Antibody Fv design against a molybdopterin synthase sulfur carrier subunit

The target was the sulfur carrier subunit of molybdopterin synthase from Actinomyces, possibly a single domain of the protein.

Target sequence: MIALTLRYFAGAAEAAGRQEERLEVPAGTAVAALREQLAGRSTQMATTISICSLLVNSRSVPADSLQPLSEGDAVDILPPFAGG

Starting heavy (HC) and light (LC) variable domains: VH: EVQLQQSGADLVKPGASVKLSCTASGFDFLLYNMHWVKQRPEQGLEWIGRINPILGETKYDPKFQGKATITTDTSSNTAYLQLSSLTSEDTAVYYCASQELGPSLEISYWGQGTSVTVSS VL: DIQMTQSPASLSASVGETVTITCRASGNIGLYLAWYQQKQGKSPQLLVYSASKLKDGVPSRFSGSGSGTQYSLKINSLQPEDFGSYYCQHYLSSSGTFGGGTKLEIK

The predicted pose of the binder on its target:
């Protein structure tokens, strides 16, 4: 198991019911798999996650990335901003 | 008890379309992806595609783009596979399978299969 | 697009023997490799997921291994019920590609 810190912004925080959480996942868990796991929590999470960007340690990562997560990674879940 | 119950066998003519169904019970349909898999007689398994039932988002193997359409009806916990412009190459058994949206994302439950025969 | 190359295509073995089936992925697929058994006339059944984890109820004579692009299914001390077809699959959200299969027959 590895430990991640997840942070949820704006509508993602409403869907998750919190702004931050520590999550343990199997070592070698891919970014795409984390996205699918979060979507599986509830219908609200699935809908919200589908439009969010994911940042790993402040770097943008494609939603379908097979890149493995590492112990201590910070994952930010950001809905798109509405333009002015 | 988890079950994926598929529709019965079909005999169809070339050029027609067919719509297969797969009804789920024993789990929360909205928290699983549903996959469809083709197996021609005495051949291997071919992945057709999958659908996420909440968003209706689909992914297809390129070989099935334009041939297959996967949909769901969440009120009846049913996934569908529609095959268009049938040819003899479409004669096969078609399976549905459910993928748990948990940490390992494994495909753990399979339907019994539906036989489709395309003959003139 | 990830391609899966499975070998051998067929294999004859006797009860009590040990066999190994291999799959090679065209790119790194990490943990997301499953093995299925399919007996004639039946639906596939999950044996191994996450490359090396046995599904509950699968006998310990089955073992999966590998990472990256190279994966193996090993069956120790074959039993009569182990004969049938075996498939590997890459099973992450954007892909579900199967290997070509291995038919395991009694010698």
């Amino acid at each position: 198991m590895i430990a991640l810190t997840l942070r949820y912004f704006a509508g993602a925080a409403e869907a998750a019911g919190r702004q931050e959480e520590r999550l343990e996942v199997p070592a070698g868990t891919a970014v795409a798999a984390l996205r699918e796991q979060l979507a599986g929590r509830s219908t609200q999470m699935a809908t919200t996650i589908s439009i969010c960007s994911l940042l790993v340690n402040s770097r943008s990562v494609p939603a379908d990335s097979l890149q493995p997560l590492s112990e201590g990674d910070a994952v930010d879940i950001l809905p798109p901003f509405a333009g002015g | 008890e988890v079950q994926l119950q598929q529709s019965g066998a079909d005999l169809v003519k070339p050029g027609a379309s067919v719509k297969l169904s797969c009804t789920a019970s024993g789990f929360d349909f909205l928290l699983y992806n549903m996959h469809w898999v083709k197996q021609r007689p005495e051949q291997g398994l071919e992945w057709i595609g999958r659908i996420n039932p909440i968003l209706g988002e689909t992914k297809y193997d390129p070989k099935f783009q334009g041939k297959a359409t996967i949909t769901t009806d969440t009120s009846s916990n049913t996934a569908y596979l529609q095959l268009s412009s049938l040819t003899s190459e479409d004669t096969a058994v078609y399976y549905c399978a459910s993928q748990e949206l948990g940490p390992s994302l494994e495909i753990s439950y399979w339907g019994q299969g539906t036989s489709v025969t395309v003959s003139s | 697009d990830i391609q899966m190359t499975q070998s051998p295509a067929s294999l004859s073995a006797s009860v009590g023997e040990t066999v190994t089936i291999t799959c090679r992925a065209s790119g790194n697929i990490g943990l997301y490799l499953a093995w299925y058994q399919q007996k004639q006339g039946k639906s596939p059944q999950l044996l191994v997921y996450s490359a090396s984890k046995l599904k509950d109820g699968v006998p310990s004579r089955f073992s999966g291994s590998g990472s990256g692009t190279q994966y193996s299914l090993k069956i120790n001390s074959l039993q009569p019920e182990d004969f049938g077809s075996y498939y590997c699959q890459h099973y992450l959200s954007s892909s579900g590609t199967f290997g070509g299969g291995t038919k395991l027959e009694i010698k």

The target site covered helical stretches from A32 to R41 and from T43 to I51, joined by S42, along with loop residues A27 to A30, D64, L66 and P68. Numbering runs sequentially along each chain and follows no antibody scheme. All structures and outcomes here were computed, and no affinity was measured. Each design was built on the best one so far, called the parent, and compared with it.

The first design combined HC L31S and LC S93K. HC L31 had rested against target G40 and S42, and LC S93 against target E36. The design was less likely to bind, by the model, and no reliable pose emerged. Serine may have left the helix end uncovered, or lysine may have fitted poorly despite the nearby acid.

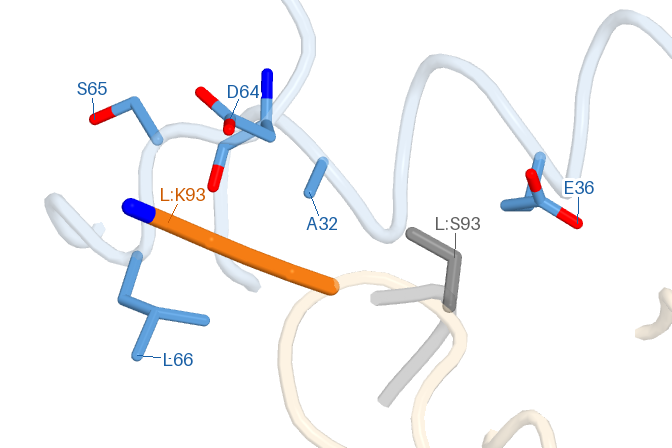
LC S93K overlaid on the parent pose near target E36, D64 and L66, with the old side chain gray, the new one orange and the target blue. Each close-up shows one of several predicted models, with close polar atoms joined by dashes; the discussion ignores those that don't recur across predictions.

HC L30T and LC L92R changed leucines that touched, respectively, target T43 and a hydrophobic patch of target A32, A33 and L66. The pair came out behind in the prediction, with its placement uncertain. A charged arginine is a plausible mismatch for that patch, though its effect could not be separated from the threonine's.

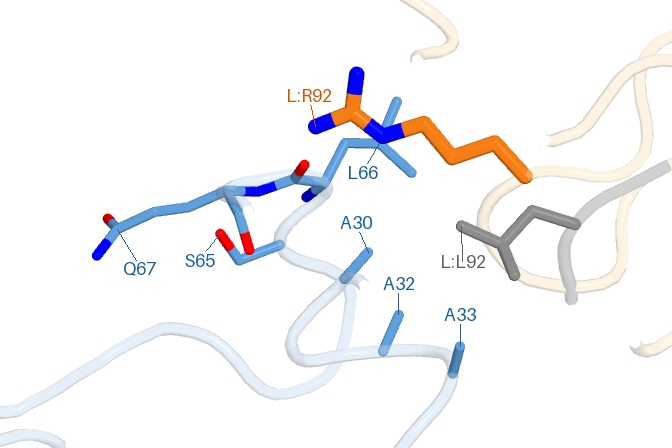
LC L92R overlaid on the parent pose near target A32, A33 and L66.

HC L31Y was paired with LC Y32F. The leucine lay against target G40 and S42, while the tyrosine hydrogen-bonded to the backbone of target A30 and touched A33. Predicted affinity decreased, and the model found no convincing complex. Phenylalanine lacks the hydroxyl that probably made that bond, and a ring at HC 31 may also have been too bulky.

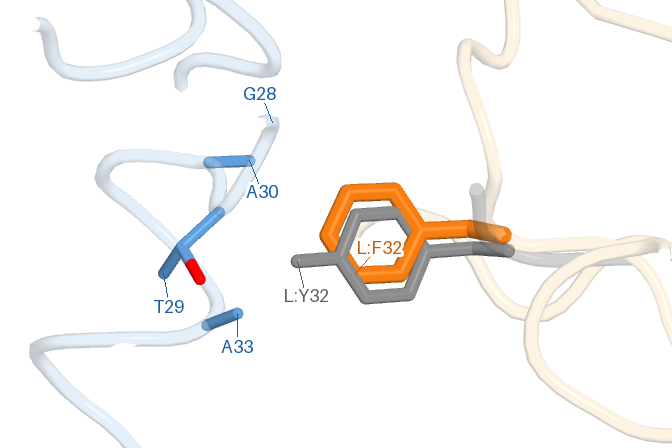
LC Y32F overlaid on the parent pose near target A30 and A33.

HC I54T altered a CDR-H2 residue that sat against target T43 and A46. It outperformed the starting design in silico and became the parent. Threonine kept the same partners, so the contacts did not explain the gain. A smaller, more polar side chain may have suited this threonine-rich helix.

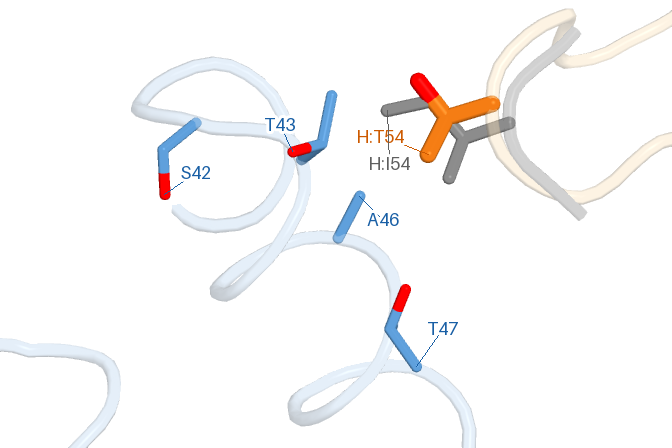
HC I54T beside target T43, A46 and T47.

LC S93L replaced a CDR-L3 serine that had no consistent target contact in this parent. The mutation was predicted to be severely damaging and left no dependable pose. As the only change, it showed that a residue can matter without a steady contact. Leucine may have been too large or too nonpolar for a spot near the acidic target residues E36 and D64.

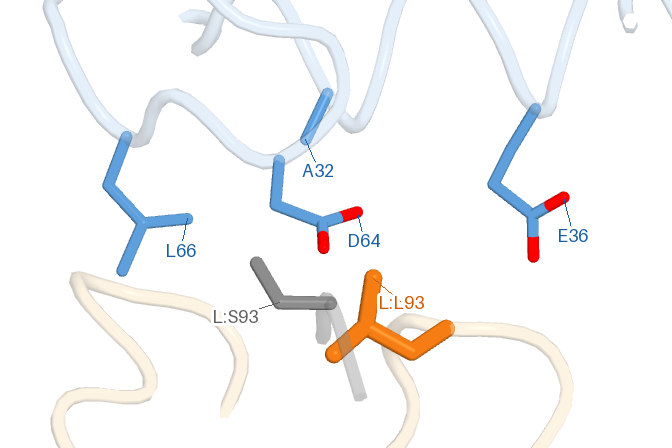
LC S93L near target A32, E36, D64 and L66.

In HC N33K with LC N28Y, the heavy-chain asparagine had hydrogen-bonded to target E36, and the light-chain one had only grazed target L66. This design came out ahead in the prediction, and both mutations were carried forward. HC K33 formed a salt bridge with E36, and LC Y28 lay against L66. Charge pairing and added hydrophobic contact could each have helped.

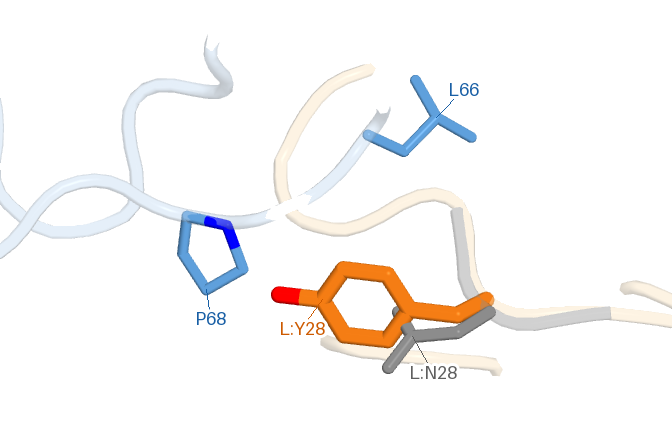
LC N28Y beside target L66 and P68.

HC L105V and LC Y32R changed two residues that met at target A33. The leucine also touched target E36, and the tyrosine lay against target A30 and bonded to its backbone. Predicted affinity decreased sharply, and the binder could not be placed with confidence. Valine's shorter reach and the exchange of a ring for a charge may both have uncovered the alanine surface.

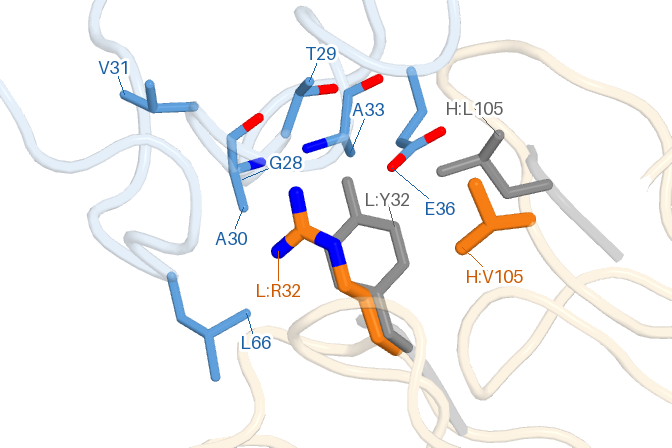
LC Y32R and HC L105V overlaid on the parent pose near target A30, A33 and E36.

HC L101F and LC Y28F put phenylalanines where the parent touched target G40 and L66, respectively. The design underperformed in silico. HC F101 reached E36 as well as G40, and LC F28 stayed on L66. With no contact lost, the cause of the decline was unclear.

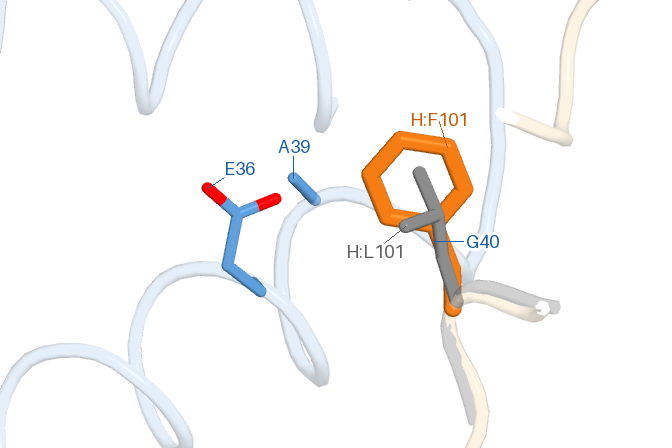
HC L101F beside target E36, A39 and G40.

LC L31V and LC L92F replaced the leucine against target G28 and the one on the target's A32, A33 and L66 patch. By the model, this design was far less likely to bind, and it had no well-defined pose. Both new residues were hydrophobic, which pointed to shape: valine may have fallen short, or the rigid ring may have crowded the patch.

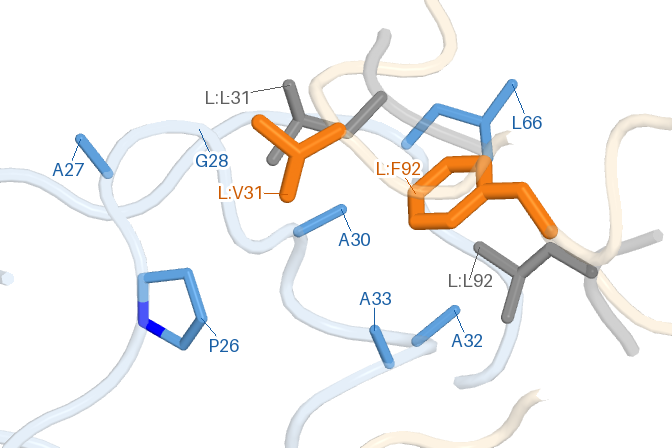
LC L92F and LC L31V overlaid or shown near target G28, A32, A33 and L66.

HC L30I came with HC P103Y. The leucine had skimmed target T43, and the proline had rested on target Q37. The combination came out behind in the prediction. HC I30 sat more firmly on T43, HC Y103 lay against target V25 and P26 instead of Q37, and LC H90 picked up target L66. Losing proline's constraint on CDR-H3 may have cost more than these contacts returned.

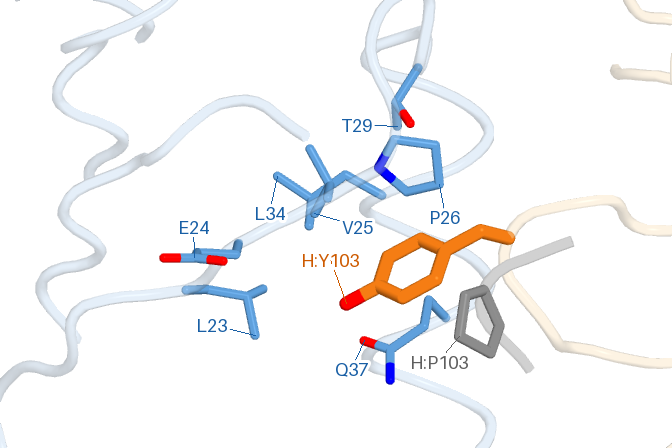
HC P103Y near target V25, P26 and Q37.

HC L30A and LC Y28W changed a residue at the fringe of target T43 and one lying against target L66. Predicted affinity decreased. HC A30 remained marginal, and LC W28 only brushed L66, suggesting that the larger ring fitted this edge less well than tyrosine.

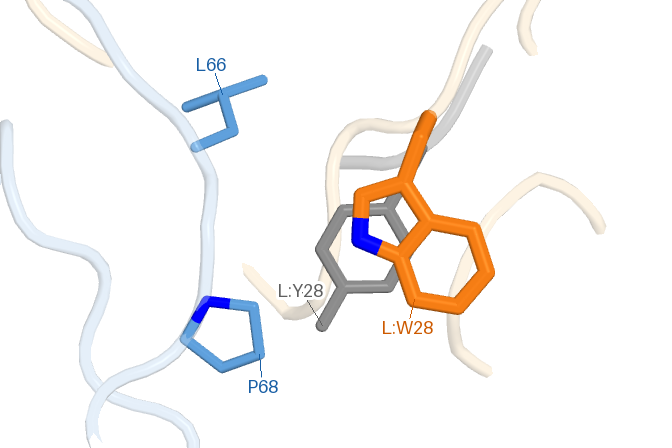
LC Y28W near target L66 and P68.

HC K33R and HC G102L altered the lysine paired with target E36 and a CDR-H3 glycine that hardly reached target Q37. Together they were predicted to be advantageous, and the design became the parent. HC R33 kept the salt bridge, while HC L102 spread across target Q37, G40 and R41. HC L101 gained target E36 and A39, and HC T54 gained target S50, although HC P103 no longer packed against Q37, nor LC Y28 against L66. Leucine probably filled space that glycine had left over the helix, but arginine may have contributed too.

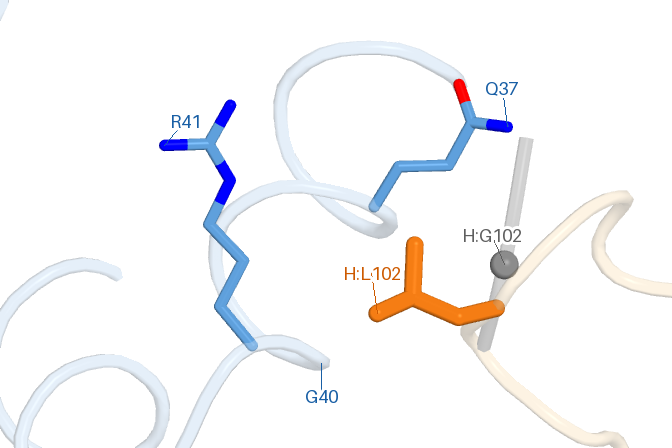
HC G102L beside target Q37, G40 and R41.

HC R33S and LC L92W replaced the salt-bridge partner of target E36 and the leucine on target A32, A33 and L66. The design underperformed badly in silico, yielding no trustworthy pose. Serine could not supply the positive charge, and tryptophan was probably too bulky for the patch. Either might have been enough.

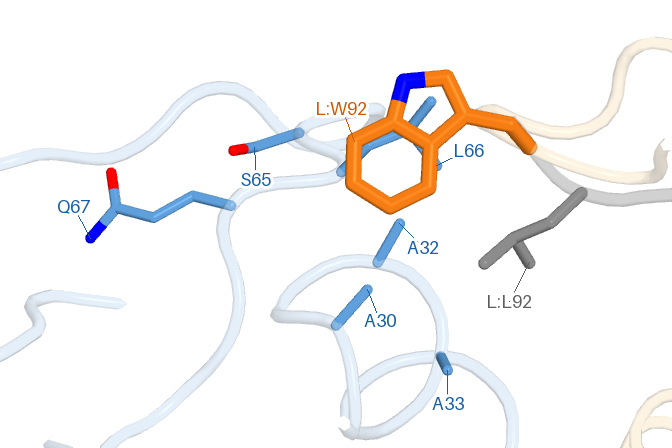
LC L92W overlaid on the parent pose near target A32, A33 and L66.

HC S104L, at a serine in slight contact with target Q37, was combined with LC L92F, at the leucine covering target A32, A33 and L66. The prediction put the design far behind and did not settle on a pose. Phenylalanine at LC 92 had now accompanied a large loss with different partner mutations, which strengthened the suspicion of a poor fit without proving it.

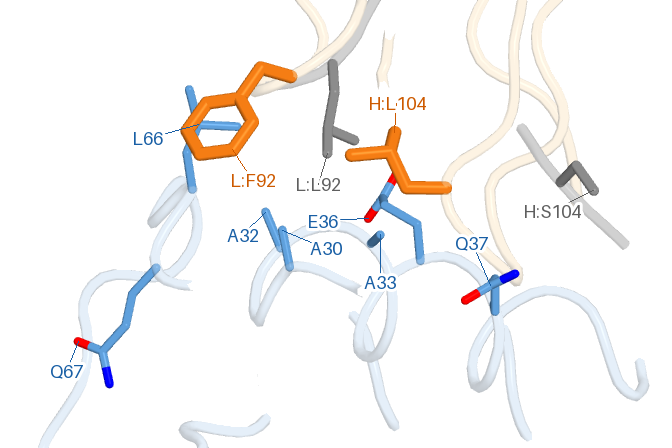
LC L92F and HC S104L overlaid on the parent pose near target A32, A33, Q37 and L66.

HC L30Y and LC L31Y changed a leucine loosely bordering target T43, A46 and T47 and another lying against target G28. The model rated the design less likely to bind. HC Y30 contacted S42 and T43, LC Y31 kept G28, and HC T54 traded S50 for A46. HC L31 lost target S42 and HC L102 lost target R41, so the added bulk may have shifted neighboring contacts out of place.

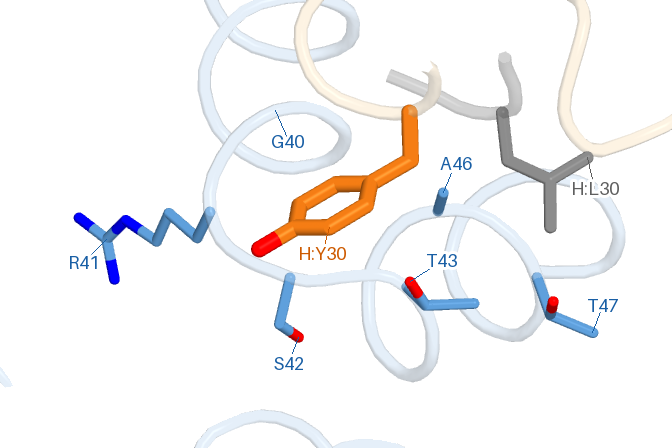
HC L30Y near target S42, T43, A46 and T47.

HC D28V and HC P103T replaced an aspartate that scarcely met target T43 and a proline whose backbone hydrogen-bonded to target Q37. The pair was predicted to be strongly damaging. HC V28 stayed peripheral and HC T103 kept the backbone bond, but HC T54 lost target S50, HC L101 lost target A39 and HC L102 lost Q37. Proline may have held CDR-H3 in shape for its neighbors, though the lost aspartate could also have mattered.

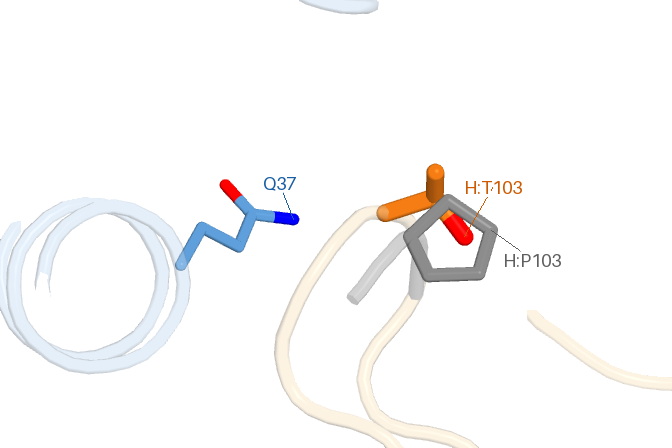
HC P103T beside target Q37.

HC T54Y and LC S93H changed the threonine against target S50 and the serine that now touched target D64 and bonded to its backbone. Predicted affinity decreased. HC Y54 contacted target T43 and A46 and hydrogen-bonded to T47, LC H93 kept D64 and added target A32, and LC Y28 regained L66. However, HC L101 lost target E36 and A39. Larger residues at the edges may have eased CDR-H3 away from the central helix.

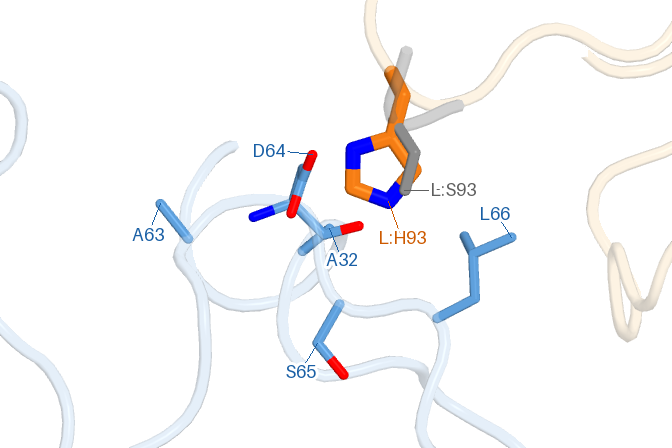
LC S93H near target A32, D64 and L66.

The best design overall was the one that introduced HC K33R and HC G102L. Relative to the start it carried HC N33R, I54T and G102L and LC N28Y. It came out far ahead of the start in the prediction, with a moderately confident interface.

Final sequence: VH: EVQLQQSGADLVKPGASVKLSCTASGFDFLLYRMHWVKQRPEQGLEWIGRINPTLGETKYDPKFQGKATITTDTSSNTAYLQLSSLTSEDTAVYYCASQELLPSLEISYWGQGTSVTVSS VL: DIQMTQSPASLSASVGETVTITCRASGYIGLYLAWYQQKQGKSPQLLVYSASKLKDGVPSRFSGSGSGTQYSLKINSLQPEDFGSYYCQHYLSSSGTFGGGTKLEIK

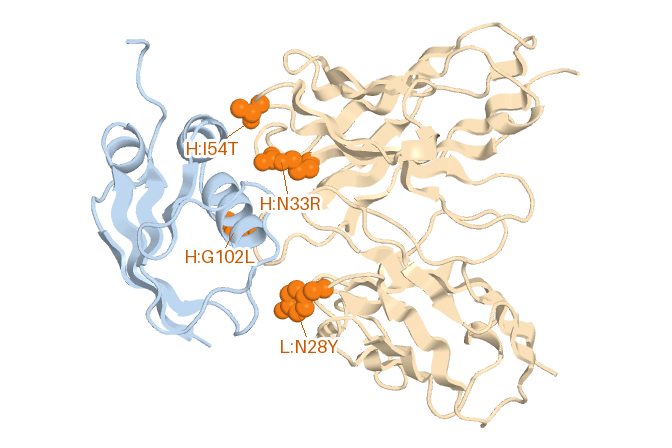
The final complex, with the target pale blue, the binder pale orange and side chains that differ from the start shown as orange spheres.

The predictions favored a binder that covered the target's A32 to R41 helix with leucines and met E36 with a positive charge, arginine at HC 33 in the best design. HC L101, L102 and L105 lay along that helix, with HC P103 bonding to Q37 through its backbone and probably bracing the loop. HC L31 covered target G40, S42 and T43, and the small, polar HC T54 met target S50. On the light chain, the model favored L92 on the A32, A33 and L66 patch, supported by H90 at L66, along with Y32 bonding to the A30 backbone, L31 against G28 and a small serine at 93 beside D64. LC Y28 was retained, but its contact with L66 did not persist.

The predictions disfavored aromatic or charged residues at LC 92, larger residues at LC 93, and replacement of LC Y32 or HC P103. Changes at HC 30 never appeared in an improved design, and extra contacts from large rings often came with a lower predicted affinity. Only HC I54T and LC S93L were tested alone, so the other preferences remain inferences from paired mutations.